# Substitutions in a nanobody designed against RlmB

The target is RlmB, a bacterial methyltransferase that modifies the ribose of a guanosine in 23S ribosomal RNA.

Target sequence: MDVIYGVRPVVEALRGRRKVHEILDATGNREVERLAKERGVALRRVPRSRVARLVGGGAHQGVAARVGPYPYAALEEVLAERDAMVVVLDGVTDPRNLGAILRVADGAGASGVVIPKDRAAGVTPAAVKASAGASEHVPVARVTNLRRAVDRMKEAGLWVYAAEPGGETYAEVDLSGPVAVVLGSEGRGVRRLVREGCDGALSIPMLGAVSSLNVSVAAAVLLYESRRQRGWQTT

Starting nanobody: QLQLVESGGGLVQAGGSMRLSCAASGTLTIKAFGWHRQAPGKQRELVAKIKDKTTYYDDSVKGRFTISRDNTKNTVYLQMNSLKVEDTAVYYCAADVSGGRDWDYWGQGTQVTVSS

A model of the two together, with the target as the first chain:
């Protein structure tokens, strides 16, 4: 049994597909109470210290929920949409960056996010909080081998681009069809074996002294450009 | 509404070079081109593809083959260098117009035979 925390994460879990067993509420939050009643989920009014003890840290805002395990998607589920927009994360280990990327993916109507099982952030309570609960709606696939996942994306008809310096200027590339964008760690970028599997590379022009963007900011630029090219209706 | 016509195939000695062309006729805007090949008794396989400035090559031809396109002529090319007997196949041009996952149009194919 897992615990998530924060007002938005609990609200979105109640709206999502994850099992919500029980809510602990120290604030009397009207929206949380309404959704809990509507969904038939037990809600306990408790002191804030009780919420803090359950969460063990983090910005819980006086609200937490006991939930089922995070329902990771199969890679094939993420790839199933005809005009798939997929984000692949190579070396993103900070749950705050994962959460921010999930929030971006939700906003841009992405088909899903692909992460490796090892040396990567999982969808932990911290990532859920950072996503404002978007993790409860965006499919997230965990794979053992990112290069093999990229190969499967290409076999499925996606064009796969690595985000890296020296790539084609992102706004000049057709991102309106089935596409995957691979984002690397801020220090190392996309690893060589994964990069070698990509069809090409995209760059975000940098006009100042600092040569890179935070990975979640890069995700926002690239995913929202793909959305702009596709139009603002979801698939 | 789109016809693809391959040309440039034929017989060549191993180690030689050959350039295939595929001209697209019609008014449709072509998003991507691909070259596929089918050797006797084998399944058709992707050899190379191009969209915008992005090119992809199968590992078996990387470094030897070059795909390019001329958008003013709606033509895609495959320059094949250092040819091997294993490159013997019928080569097909394909075009993606819809932006989907599959190739929308195919040419009739041109035979490339590499002799030892």
């Amino acid at each position: 049994m897992d615990v998530i925390y924060g007002v938005r994460p609990v609200v979105e879990a109640l709206r999502g597909r994850r099992k919500v067993h029980e809510i602990l509420d120290a604030t009397g939050n009207r929206e949380v109470e309404r959704l809990a009643k509507e969904r038939g989920v037990a809600l306990r009014r408790v002191p804030r210290s009780r919420v803090a003890r359950l969460v063990g840290g983090g910005a819980h805002q006086g609200v937490a929920a006991r939930v089922g395990p995070y329902p990771y998607a199969a890679l094939e589920e993420v790839l199933a949409e005809r005009d798939a927009m997929v984000v692949v994360l190579d070396g993103v280990t900070d749950p705050r960056n994962l959460g921010a990327i999930l929030r971006v993916a939700d906003g841009a109507g992405a088909s899903g996010v692909v992460i490796p099982k090892d040396r990567a952030a999982g969808v932990t309570p911290a990532a859920v909080k950072a996503s404002a609960g978007a993790s409860e709606h965006v499919p997230v696939a965990r794979v053992t081998n990112l290069r093999r996942a990229v190969d499967r994306m290409k076999e499925a008809g996606l064009w796969v681009y690595a985000a890296e310096p020296g790539g084609e200027t992102y706004a000049e590339v057709d991102l309106s069809g089935p596409v995957a964008v691979v984002l690397g760690s801020e220090g190392r970028g996309v690893r060589r074996l994964v990069r070698e599997g990509c069809d090409g590379a995209l760059s975000i022009p940098m006009l100042g002294a600092v040569s890179s963007l935070n990975v979640s900011v890069a995700a926002a630029v690239l995913l929202y450009e793909s959305r702009r090219q596709r139009g603002w209706q979801t698939t | 509404q789109l016809q693809l016509v391959e040309s440039g195939g034929g017989l060549v000695q191993a180690g030689g070079s050959m350039r295939l062309s595929c001209a697209a006729s019609g008014t449709l805007t072509i998003k991507a081109f691909g070259w596929h090949r089918q050797a006797p008794g084998k399944q058709r396989e992707l050899v190379a593809k191009i969209k915008d400035k992005t090119t992809y090559y199968d590992d078996s031809v990387k470094g030897r083959f070059t795909i390019s396109r001329d958008n003013t002529k709606n033509t895609v090319y495959l320059q094949m260098n250092s040819l091997k007997v294993e490159d013997t196949a019928v080569y097909y041009c394909a075009a993606d117009v819809s932006g989907g996952r599959d190739w929308d149009y195919w040419g009739q194919g041109t035979q490339v035979t590499v002799s030892s």

The site on RlmB included two aromatic strand residues, W159 and Y161, the acidic loop residues E168, D174 and D199, and backbone around L79–R82 and A156. Numbering is sequential along each chain, rather than by an antibody scheme.

All structures and binding effects here were computed, and experiments might show otherwise. Each variant was compared with the working design, the best nanobody up to that point.

## K53E/S98E/R101A

K53E/S98E/R101A was predicted to weaken binding greatly, and the variant could not be placed reliably. In the starting nanobody, R101 of CDR3 hydrogen-bonded to the backbone of target L79, E81, R82 and A156, which an alanine side chain cannot do. K53 of CDR2 lay against target E168, where glutamate might be repelled, while S98 had no stable contact. The three effects could not be separated.

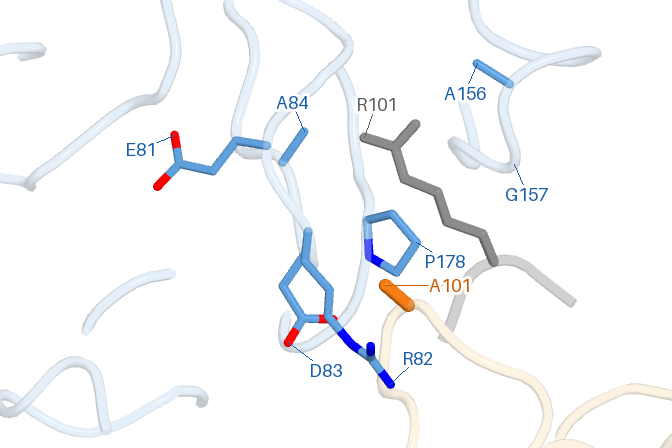
R101A is shown with the old side chain in gray, the new in orange, and target residues including E81, R82 and A156 in blue. In every panel, a dashed line is a polar contact in that particular model; a bond that most other predictions lack is treated as absent in the text.

## K51L/K53R

Computed binding fell sharply with K51L/K53R, leaving the binding mode uncertain. K51 of CDR2 had rested against target W159 and hydrogen-bonded to the backbone of target D174. Leucine cannot form that bond, making it a likelier cause than the charge-preserving K53R.

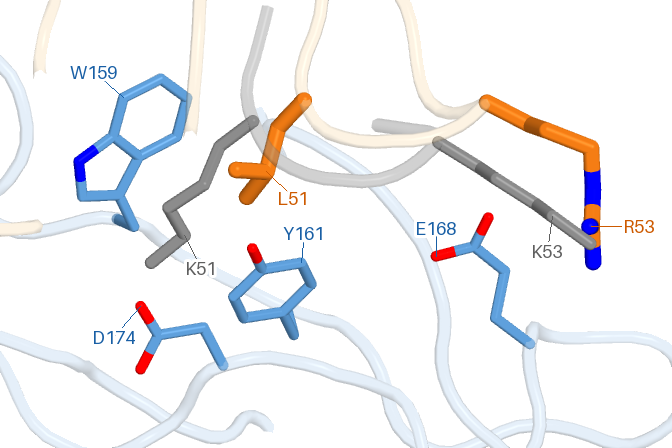
K51L and K53R are shown with target W159, Y161, E168 and D174.

## G100P

The calculation strongly disfavored G100P and gave no dependable complex. G100 of CDR3 had only grazed target P178, so lost contacts explain little. Proline may have prevented a backbone shape that glycine allowed.

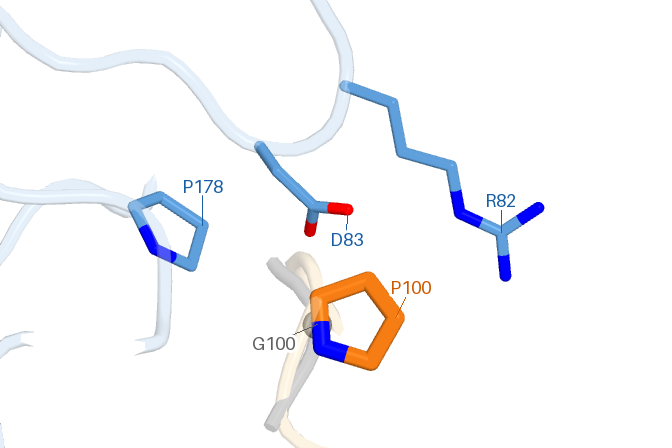
G100P appears beside target R82, D83 and P178.

## G100L

G100L was predicted to impair binding, though less severely than proline. Placement was again uncertain. Both results suggest that this position near target P178 benefited from glycine's small size or flexibility.

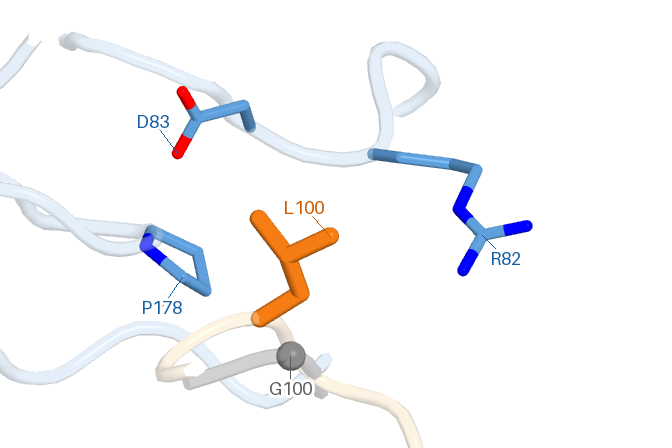
G100L appears beside target R82, D83 and P178.

## S98Y/G99A

With S98Y/G99A, the modelled interaction got stronger, and this variant became the working design. In CDR3, neither serine nor tyrosine at 98 held a stable target contact. A99 kept glycine's light contact with target G177 and P178 and also brushed S176. These small differences hardly explain the gain; either substitution might have influenced the loop's shape.

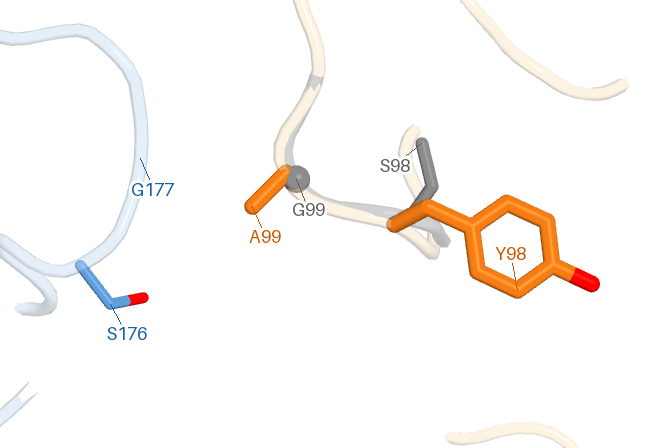
S98Y and G99A are shown with target S176 and G177.

## K49L/K53Y/A99T

K49L/K53Y/A99T made the modelled interaction much weaker, with no reliable arrangement of the partners. K49 of CDR2 had lain against target W159 and formed a salt bridge with target D199. Leucine cannot supply that charge. Losing the nanobody's lysine beside target E168, or adding a branched threonine to CDR3, may also have contributed.

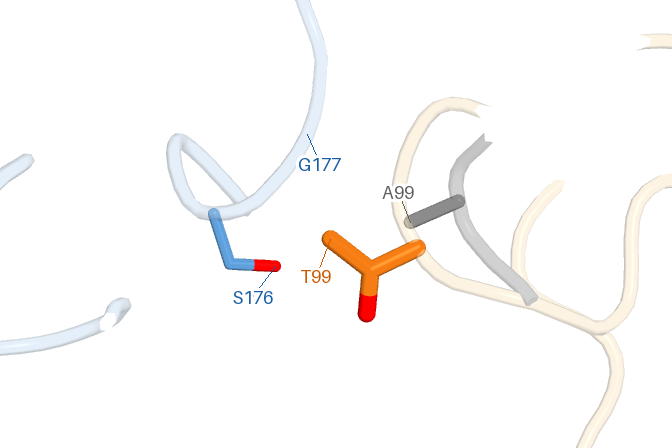
A99T is overlaid on the earlier design's pose near target S176 and G177.

## A32F/K51G/R101S

A large drop in computed binding followed A32F/K51G/R101S, and the new contacts could not be established. The variant removed two side chains that had hydrogen-bonded to target backbone. It also put a bulky ring in CDR1, where A32 had just reached target W159. Lost bonds and crowding were both plausible causes.

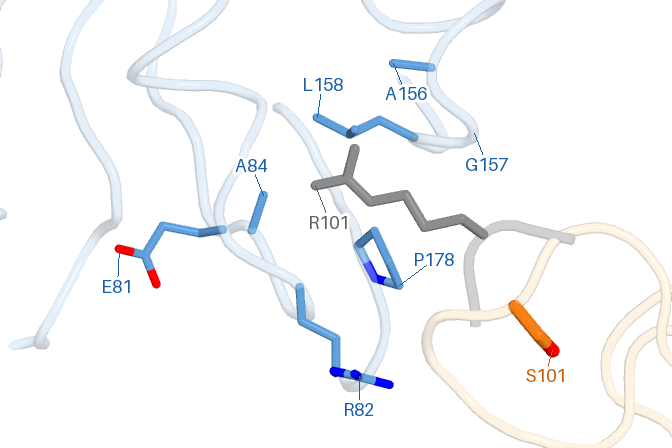
R101S is overlaid on the earlier design's pose near target E81, R82, A156 and P178.

## Y56G

Y56G was predicted to strengthen binding and was carried forward. The CDR2 tyrosine had only skimmed target K154 and D199, and glycine made no lasting contact. A hydrogen bond from the nanobody's K53 backbone to target E168 also disappeared. The contacts therefore do not account for the improvement, although glycine may have relieved strain in the loop.

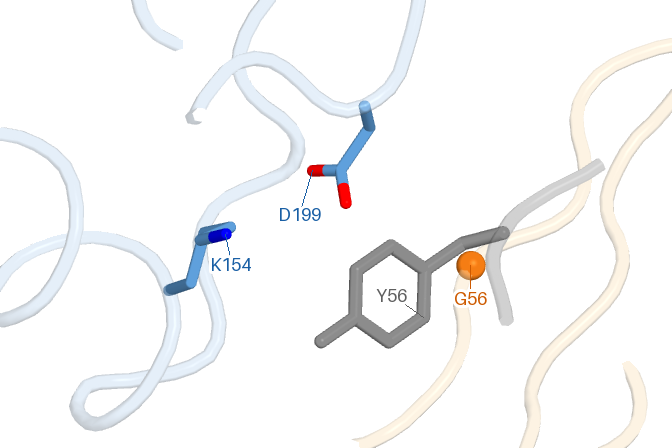
Y56G is shown with target K154 and D199.

## K51E/T55Q/R101G

K51E/T55Q/R101G was heavily disfavored by the calculation, which found no convincing orientation. K51E put a negative charge where lysine had met target W159 and the acidic D174, while R101G removed arginine's hydrogen bonds and packing. Both seem likelier causes than the change at T55, which had scarcely reached target D199.

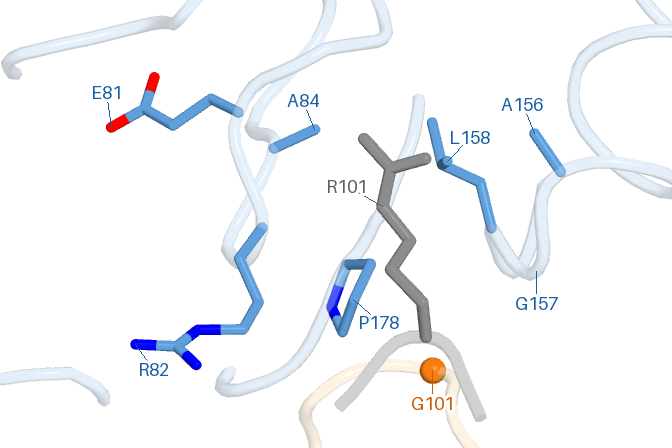
R101G is overlaid on the earlier design's pose near target E81, R82, A156 and P178.

## R101S

On its own, R101S was predicted to weaken binding. Arginine had hydrogen-bonded to the backbone of target L79, E81, R82 and A156 and nestled against R82 and P178. Serine only brushed target D83, A156, G157 and P178. New hydrogen bonds from nanobody K31, A99 and G100 to target S176, R82 and D83, respectively, apparently did not compensate. Arginine probably suited this spot because its long side chain can donate hydrogen bonds to several carbonyls at once.

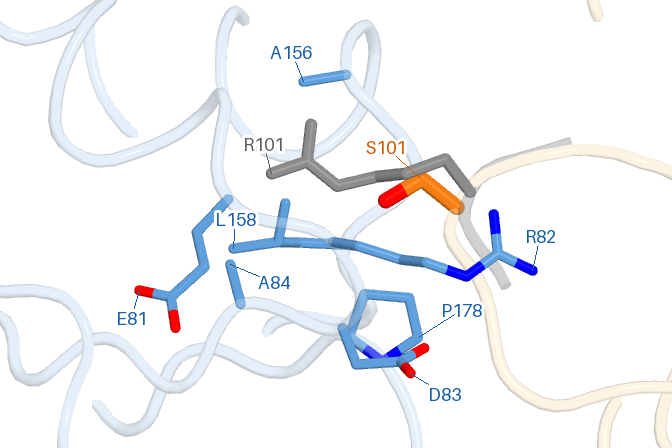
R101S is shown among target E81, R82, D83, A156 and P178.

## K49I/K53H/T54H

Computed binding went down steeply with K49I/K53H/T54H. I49 still lay against target W159 but lost the salt bridge to target D199. Both histidines preserved contacts with target E168, although H54 met target G200 and gave up threonine's packing against W159. The nanobody shifted, and its R101 lost hydrogen bonds to target L79, E81 and R82 while gaining one to L158. Changes in CDR2 thus appeared to disturb CDR3's hold as well.

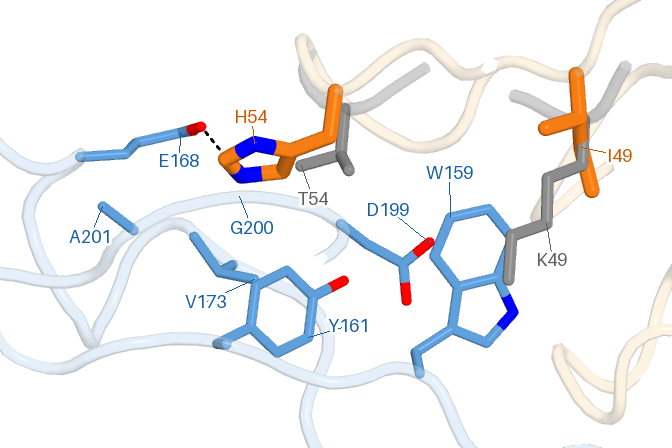
K49I and T54H are shown with target W159, Y161, E168 and D199.

## T55K/A99G/D102E

The calculation favored T55K/A99G/D102E, which became the working design. K55, like threonine, only grazed target D199; position 99 returned to glycine; and E102, like aspartate, had no stable partner. The added contacts lay elsewhere. Nanobody K49 now packed against target D199, framework D59 formed a salt bridge with target R147, and framework K62 hydrogen-bonded to the backbone of target E196. This broader interface may explain the gain, but no single substitution can be credited.

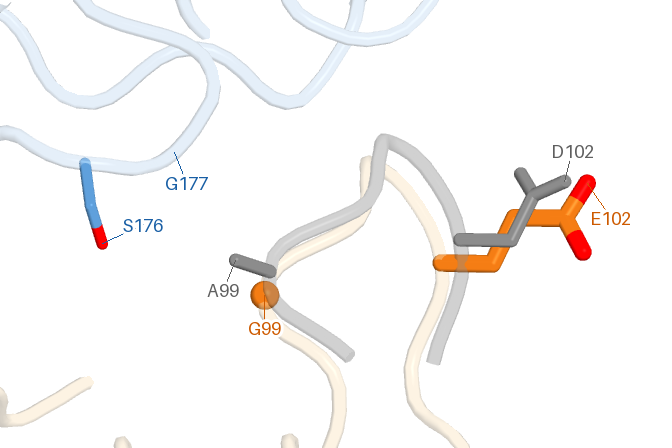
A99G and D102E are shown with target S176 and G177.

## G99E

The modelled interaction got weaker with G99E. Glutamate made only glancing contact with target D83, S176 and P178. Elsewhere, target D174 lost its salt bridge with nanobody K31 and its hydrogen bond with nanobody D52, while nanobody T54 switched its hydrogen bond from target E168 to Y161. Extra negative charge near an acidic surface may have unsettled the interface.

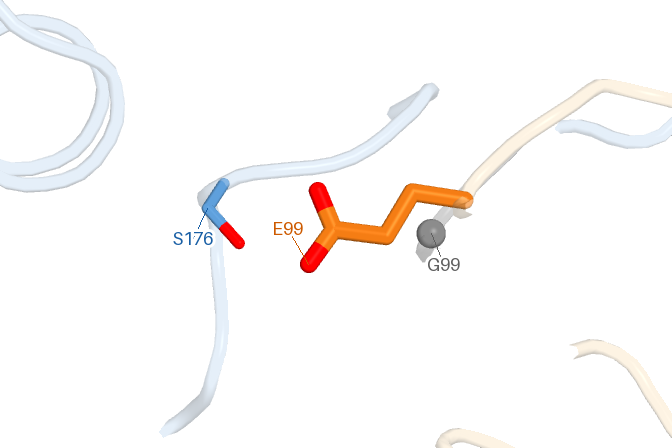
G99E appears beside target S176.

## K51V

K51V was predicted to impair binding severely, and no trustworthy complex emerged. This single substitution isolated the lysine's importance. Valine is hydrophobic but short and uncharged, so it presumably could not both cover target W159 and replace the hydrogen bond to target D174.

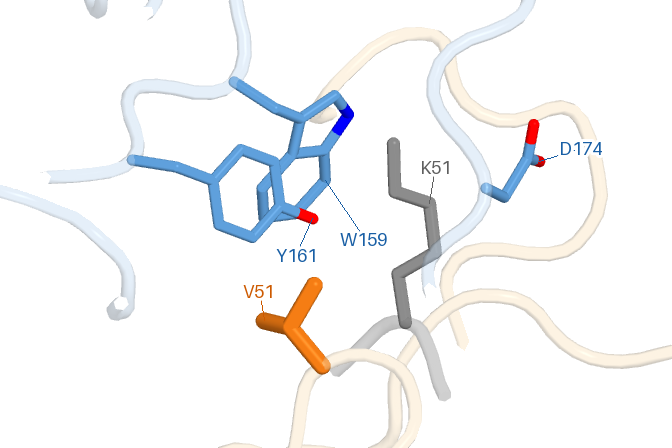
K51V is shown with target W159, Y161 and D174.

## K51T/D104S

K51T/D104S lowered computed binding greatly and left the nanobody's position unresolved. D104 of CDR3 had made no persistent contact, which points toward K51T. Threonine can hydrogen-bond but lacks lysine's reach and positive charge, a combination missing from every replacement tried there.

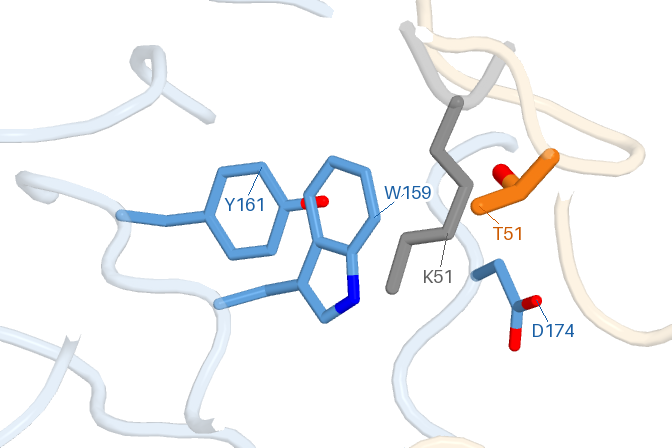
K51T is shown with target W159, Y161 and D174.

## The resulting nanobody

The best design carried T55K/Y56G/S98Y/D102E relative to the start. It was predicted to bind far better than the starting nanobody, and its interface was modelled with confidence.

Final sequence: QLQLVESGGGLVQAGGSMRLSCAASGTLTIKAFGWHRQAPGKQRELVAKIKDKTKGYDDSVKGRFTISRDNTKNTVYLQMNSLKVEDTAVYYCAADVYGGREWDYWGQGTQVTVSS

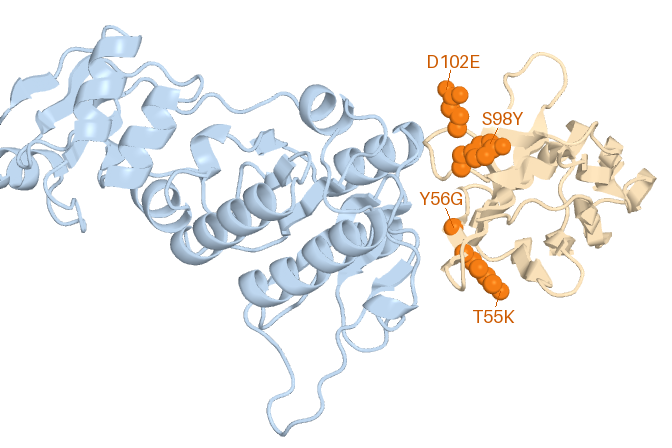
The whole complex is shown with the target in pale blue, the nanobody in pale orange, and side chains differing from the start as orange spheres.

## What RlmB wants from a binder

The predictions favored long, positively charged side chains that combine packing with polar bonds. The clearest cases were nanobody K51, spanning target W159 and D174, and nanobody R101, reaching the target backbone around L79–R82 and A156. Nanobody K49 appeared to serve similarly at target W159 and D199, although it was never changed alone.

Around this core, the best model placed nanobody K31 and D52 at target D174, K53 at target E168, and a compact T54 against the target's aromatic pair. Framework D59 and K62 extended the polar contacts. Glycine was preferred over the alternatives tried at nanobody positions 56 and 100.

The calculations argued against shortening or neutralizing the nanobody's core basic residues, putting proline or leucine at 100, and introducing glutamate at 99. The favored variants kept the core side chains and changed only positions with little direct target contact.